# Side-chain edits to a nanobody against a DUF3828 protein

The surface covered by this nanobody is a helical stretch and its neighbouring loops on a DUF3828 domain-containing protein from Bacteroidota. Every structure and binding outcome described here is computed rather than measured.

Target sequence: MRILFALFLVSLFSCTARQPTGAVLSPSTKQERVADYQAVYTAINDYVEAIYAVKPELIARSVDTELKKIGYYFNEEKESYRDNLPMTYDQLYSLAGKWNSEGDMANEDSPREIEVFEVNDKTAVGKLTATWGIDYFQLAKVGGSWKIKHIIWQSAPRN

Starting nanobody: QVQLQESGGGLVQPGGSLRLSCAASGDFLSIKIVGWYRQAPGHQRELVAVKSSRGSITYTESVKGRFTISRDNARKMVYLQMNSLKPEDTAVYYCNAALPIGGGIRSMFIDYWGQGTQVTVSS

Folding the sequences together gives this model.
Amino acid sequence: MRILFALFLVSLFSCTARQPTGAVLSPSTKQERVADYQAVYTAINDYVEAIYAVKPELIARSVDTELKKIGYYFNEEKESYRDNLPMTYDQLYSLAGKWNSEGDMANEDSPREIEVFEVNDKTAVGKLTATWGIDYFQLAKVGGSWKIKHIIWQSAPRN
Amino acid sequence: QVQLQESGGGLVQPGGSLRLSCAASGDFLSIKIVGWYRQAPGHQRELVAVKSSRGSITYTESVKGRFTISRDNARKMVYLQMNSLKPEDTAVYYCNAALPIGGGIRSMFIDYWGQGTQVTVSS
């Protein structure tokens, strides 16, 4: 009885001393999260650059084709919001080719404030403050790249 | 309403030229923005060129200096002159016309699309 227990503990102790625990996984995981953060930031920047600079190819690169986008726009004449304004991927892609086509809707001084709140192994959340207001993003890593899946937005907050 | 029909596609050797035409019917003069888009098999549709009513033109980077968009209101035509064609230009080309819709969402557009014309650049 005691001889088997002693042999078991010696075996376990020897194996434990040689186990490659922790160190290999932790550094590579941290490196991957930094790269993911940069990729998420780039996807949000692609979204605003696409619209400001008339580069809809950046929508194709950054936005999932199954996009769910809904917005809230303050109507100055009625002094109230228009609610639940949907936009599909195809409408967004087309908009990016047209919105600033005259160059008078946005320029180099227009707001472009990007905040990445959280990046996980599969999902992320961020915010853009742009000329039209505020966009909140939900992103996912699909096929090795980060794509915007959901947008909820509003016109500029009122005081 | 606007209806669009493309023509002028075909097979061309690398370095060759084609001129695409887009014939419009209906209320073409109300259209503020015209454009050309293309789609290769297995790829998403991409912008090639857009021309606004004030005459501003934007090209996708890969076609700058090679392609020219133009609009003829009298003939209700949109054109794409394609020079120095490359195999990567192979796609179905779509004519696009956009009517802005007003209100609080000034940047919304109604898009009209043609049926497409095939351009194939091969050796």

Numbering runs sequentially along each chain, following no antibody scheme. All edits are to the binder, each variant being built on the best design so far.

## Valine 50 to glutamate, aspartate 111 to glutamate

With both edits made, the binder is predicted to grip far more loosely than the starting design. Val50 in CDR2 grazed the target's Val54 and Gly97, while Asp111 in CDR3 hydrogen-bonded to its Ser94 and formed a salt bridge with its Lys98. No reliable pose emerges, though burying a charge at position 50 could be costly.

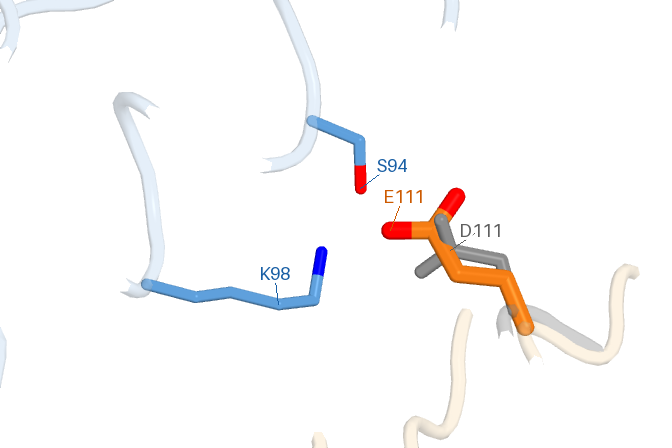
Aspartate 111 to glutamate beside Ser94 and Lys98, with the old side chain gray, the new one orange and target residues blue. Dashes in these pictures mark polar contacts in a single prediction; the text follows the consensus of the predictions, so the two can differ.

## Valine 50 to isoleucine, phenylalanine 109 to serine

The predicted verdict is much worse, and the binder cannot be placed with confidence. Isoleucine only modestly enlarges position 50, but serine removes the CDR3 ring that rested against the target's Leu95 and Lys98, perhaps the greater loss.

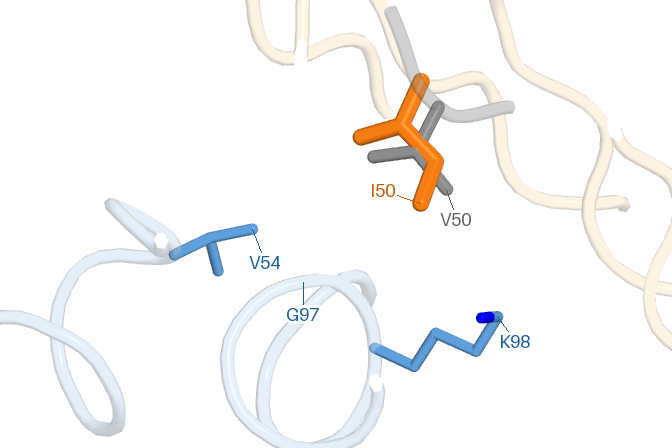
Valine 50 to isoleucine near the target's Val54, Gly97 and Lys98.

## Isoleucine 33 to proline, serine 56 to tyrosine

In this variant, the modelled interaction is weakened. Pro33 in CDR1 still touches the target's Lys98, but Tyr56 in CDR2 merely leans on the target's Glu102, to which serine hydrogen-bonded. The binder's Ser52 also loses its bond to Glu102, and Arg45 its backbone bond to the target's Tyr93. New bonds from CDR2 to the target's 101–102 loop apparently do not compensate.

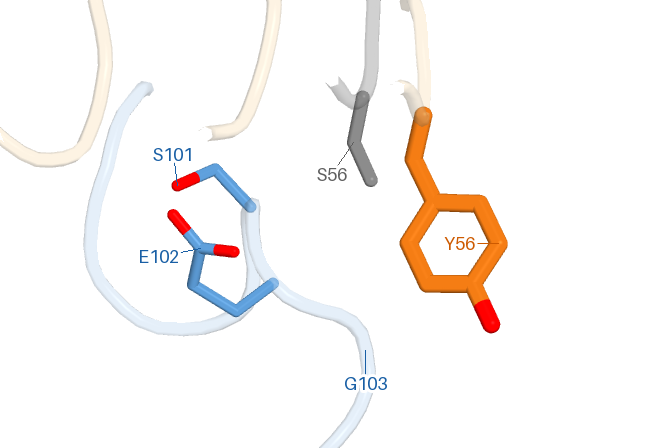
Serine 56 to tyrosine beside the target's Ser101, Glu102 and Gly103.

## Phenylalanine 109 to leucine, aspartate 111 to asparagine

Predicted binding deteriorates sharply, leaving no dependable pose. Both CDR3 residues met the target's Lys98. Leucine lacks the ring's broad face and asparagine the charge for a salt bridge, so either could be responsible.

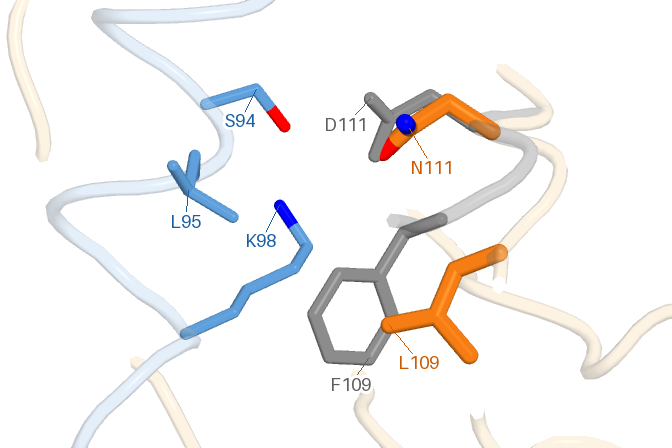
Phenylalanine 109 to leucine and aspartate 111 to asparagine near the target's Ser94, Leu95 and Lys98.

## Serine 52 to valine, alanine 98 to serine

Once these edits are made, the expected grip is far looser and the binder's placement uncertain. Valine cannot supply the hydrogen bond that Ser52 gave the target's Glu102. Serine adds polarity where CDR3's Ala98 lay against the target's Lys98.

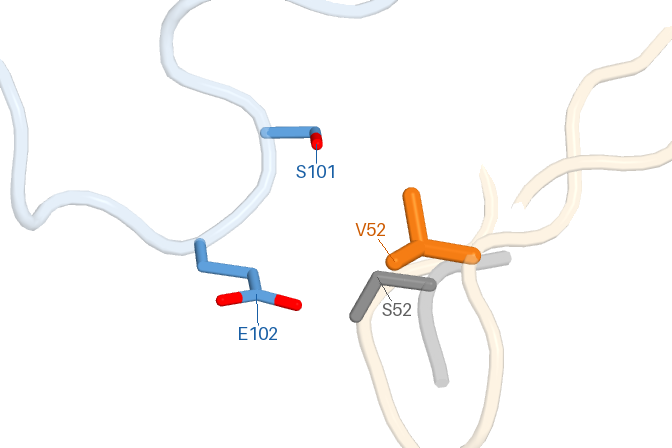
Serine 52 to valine beside the target's Ser101 and Glu102.

## Serine 52 to asparagine, arginine 54 to histidine

This CDR2 pair is predicted to be much worse, with no trustworthy pose. Arg54 lay along the target's Glu102 and formed a salt bridge with its Asp104, a role the shorter, mostly neutral histidine probably fills poorly. Asparagine can hydrogen-bond, but may not fit where serine did.

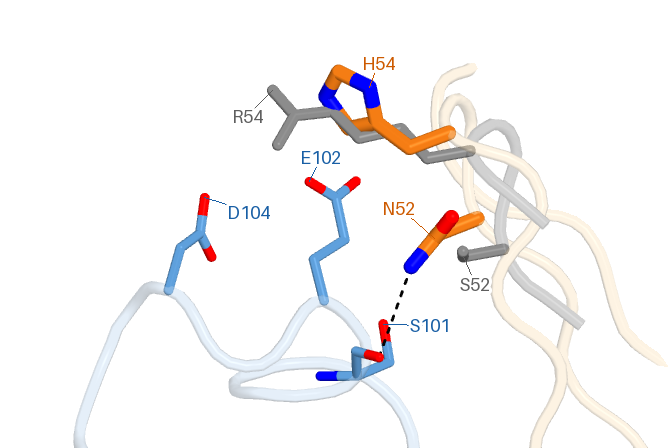
Serine 52 to asparagine and arginine 54 to histidine near the target's Ser101, Glu102 and Asp104.

## Isoleucine 105 to valine, arginine 106 to phenylalanine

Here the modelled interaction is greatly strengthened. Neither original CDR3 residue touched the target consistently. Val105 now makes a backbone hydrogen bond to the target's Trp99 and rests on its Thr131, while Phe106 settles against its Tyr73, Leu85 and Trp153.

Covering this largely aromatic patch plausibly outweighs the loss of the backbone bond from framework Arg45 to the target's Tyr93. Both edits are carried forward, and their contributions cannot be separated.

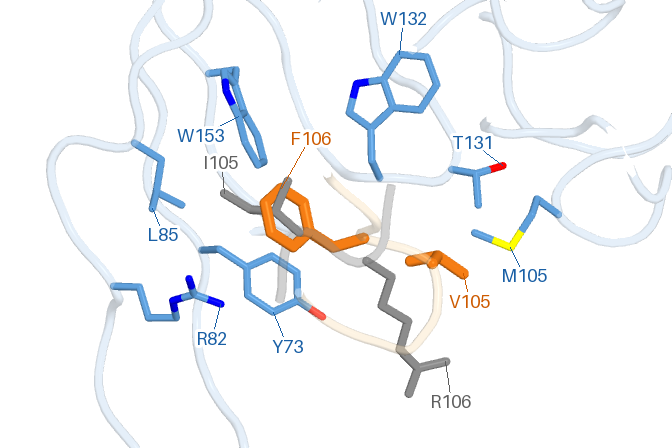
Isoleucine 105 to valine and arginine 106 to phenylalanine among the target's Tyr73, Leu85, Thr131 and Trp153.

## Glycine 102 to aspartate, serine 107 to aspartate

Predicted binding falls below that of the best design so far. In CDR3, Asp102 gains a salt bridge to the target's Arg82 where glycine had no lasting contact, and Asp107, like serine, only skims nonpolar target residues such as Leu95. However, the binder's Gly103, Val105 and Phe106 lose contacts with Tyr73, Thr131 and Trp153 respectively, suggesting that the acids unsettle the loop.

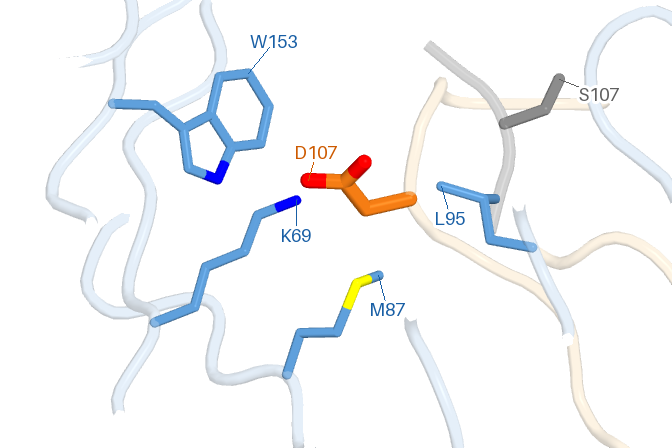
Serine 107 to aspartate near the target's Met87, Leu95 and Trp153.

## Threonine 58 to tyrosine, aspartate 111 to glutamate

With these edits, the binder is expected to hold far more loosely. Tyr58 in CDR2 keeps threonine's contact with the target's Val54, reaches its Pro56 and hydrogen-bonds to its Glu57. Glu111 retains the bonds to the target's Ser94 and Lys98. The contacts do not explain the decline.

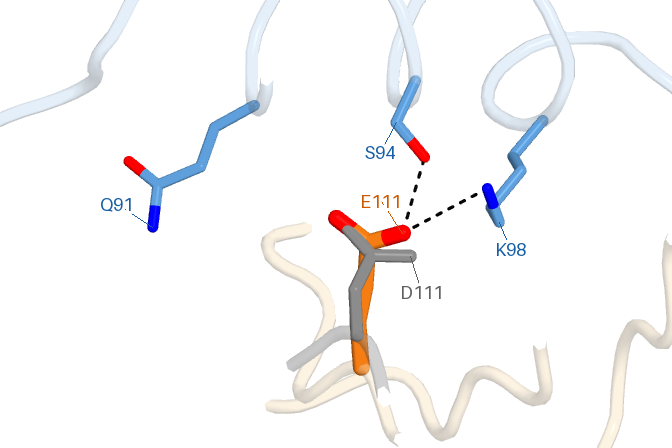
Aspartate 111 to glutamate beside the target's Gln91, Ser94 and Lys98.

## Asparagine 96 to isoleucine, glycine 104 to asparagine

The computed result is much worse, and no convincing pose is found. Isoleucine cannot reproduce the hydrogen bond from Asn96 in CDR3 to the target's Lys98. Gly104 only brushed the target's Met105, but may allow a turn that larger residues hinder.

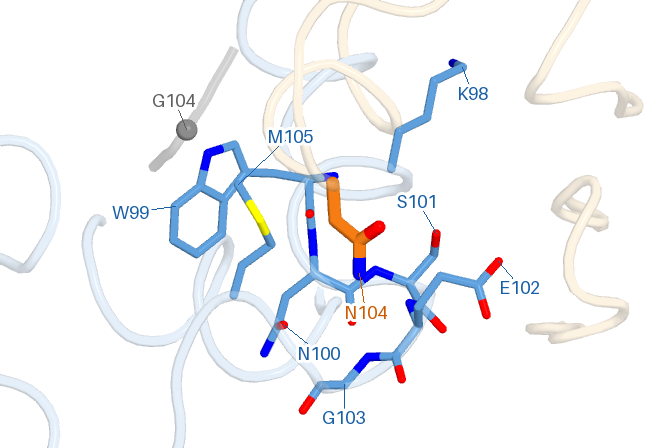
Glycine 104 to asparagine near the target's Trp99, Glu102 and Met105.

## Arginine 54 to lysine, serine 107 to threonine

In this variant, the predicted interaction is strengthened considerably. In the best design so far, Arg54 forms salt bridges with the target's Glu102 and Asp104. Lys54 keeps the former and adds a backbone hydrogen bond to that glutamate.

Thr107 touches the target as lightly as serine did, yet the binder's Val105 gains packing against Trp99, and Phe106 against Trp132 and Ser155, although Gly103 loses its bond to Tyr73. Threonine's branching may steady the loop, but neither edit is tested alone. Both are carried forward.

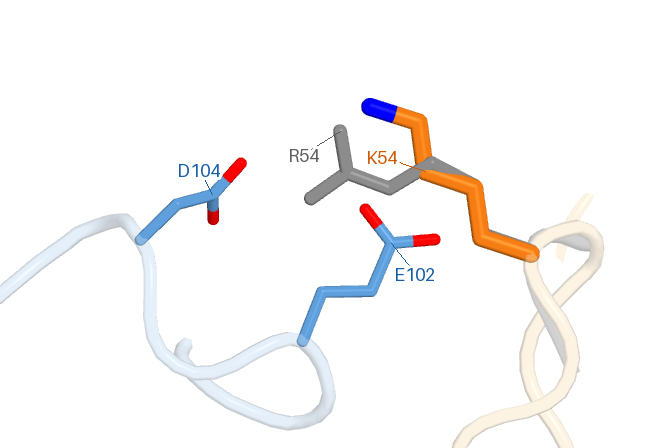
Arginine 54 to lysine beside the target's Glu102 and Asp104.

## Alanine 98 to glutamine, phenylalanine 106 to glutamine

Modelled binding declines steeply, and the pose becomes unreliable. A polar amide is probably a poor substitute for Phe106 among the target's Tyr73, Trp132 and Trp153. Glutamine may also crowd the target's Lys98 where alanine fitted.

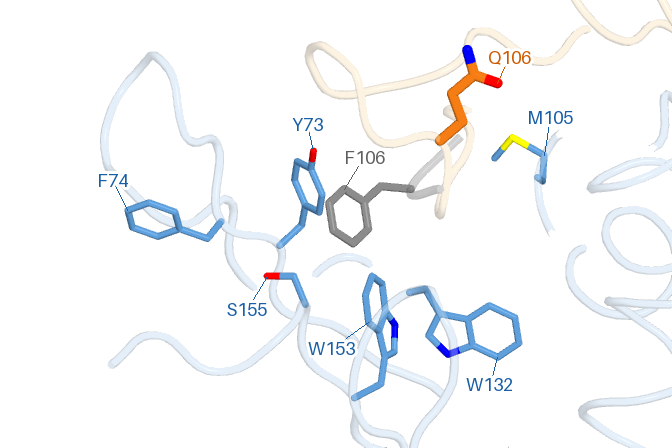
Phenylalanine 106 to glutamine among the target's Tyr73, Trp132 and Trp153.

## Lysine 54 to valine, glycine 104 to arginine

Once both edits are made, the predicted grip is far looser. Val54 still touches the target's Glu102 but loses the salt bridge and backbone bond, and Ser52 loses its hydrogen bond there too. Arg104 finds no stable partner, while neighbouring Val105 parts from the target's Trp99. Both loops seem disturbed, despite a new bond from framework Gln44 to the target's Tyr89.

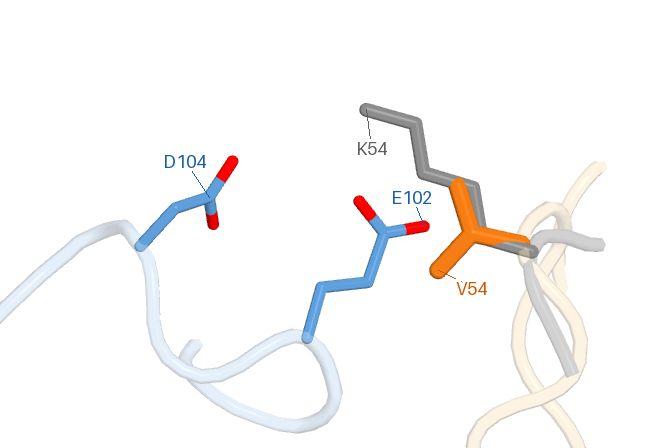
Lysine 54 to valine beside the target's Glu102 and Asp104.

## Isoleucine 33 to valine, threonine 58 to lysine

In a word, the prediction is neutral. Val33 still meets the target's Lys98 and Lys58 its Val54, suggesting that these contacts tolerate some change in size. Neither edit is retained.

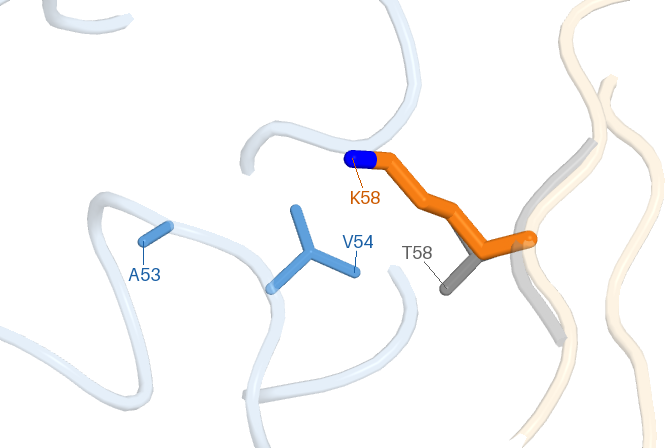
Threonine 58 to lysine near the target's Ala53 and Val54.

## Serine 53 to threonine, aspartate 111 to serine

The computed interaction is greatly weakened. Short, uncharged Ser111 only grazes the target's Ser94 and Lys98, forfeiting aspartate's bonds, which is a likely cause. Thr53 in CDR2 loses a faint contact with the target's Glu102, and the binder's Ser52 and Met108 stop packing against Glu102 and Leu95 respectively.

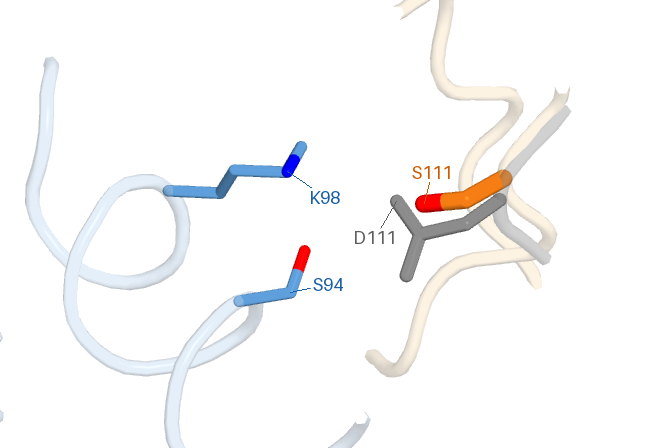
Aspartate 111 to serine beside the target's Ser94 and Lys98.

## What the target asks of a binder

The best design overall carries Lys54, Val105, Phe106 and Thr107. It is predicted, with a confident interface, to bind far better than the start.

Final nanobody: QVQLQESGGGLVQPGGSLRLSCAASGDFLSIKIVGWYRQAPGHQRELVAVKSSKGSITYTESVKGRFTISRDNARKMVYLQMNSLKPEDTAVYYCNAALPIGGGVFTMFIDYWGQGTQVTVSS

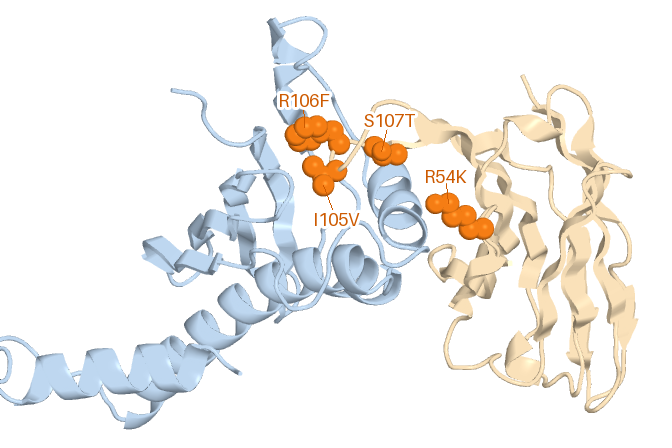
The final complex, with the target pale blue, the binder pale orange and side chains that differ from the start as orange spheres.

The predictions favor a binder that engages three regions, although paired edits make each residue's role an inference. On the helix, the target's Lys98 takes hydrogen bonds from Tyr37 and Asn96, a salt bridge from Asp111, and packing from Ile33, Ala98 and Phe109, while the binder's Tyr37 and Leu47 hold Tyr93. The target's Glu102 suits a small hydroxyl at binder position 52 and a positive charge at 54. The aromatic patch of Tyr73, Trp99, Trp132 and Trp153 suits valine at binder position 105 and phenylalanine at 106, with Met108 covering nonpolar surface nearby.

The predictions discourage replacing the binder's Asp111, even with glutamate, or its Ser52, Ala98, Gly104 or Phe109. They also disfavor removing the charge at 54, making 106 polar and adding acids at 102 and 107. An extra salt bridge or hydrogen bond is not in itself enough to improve predicted binding.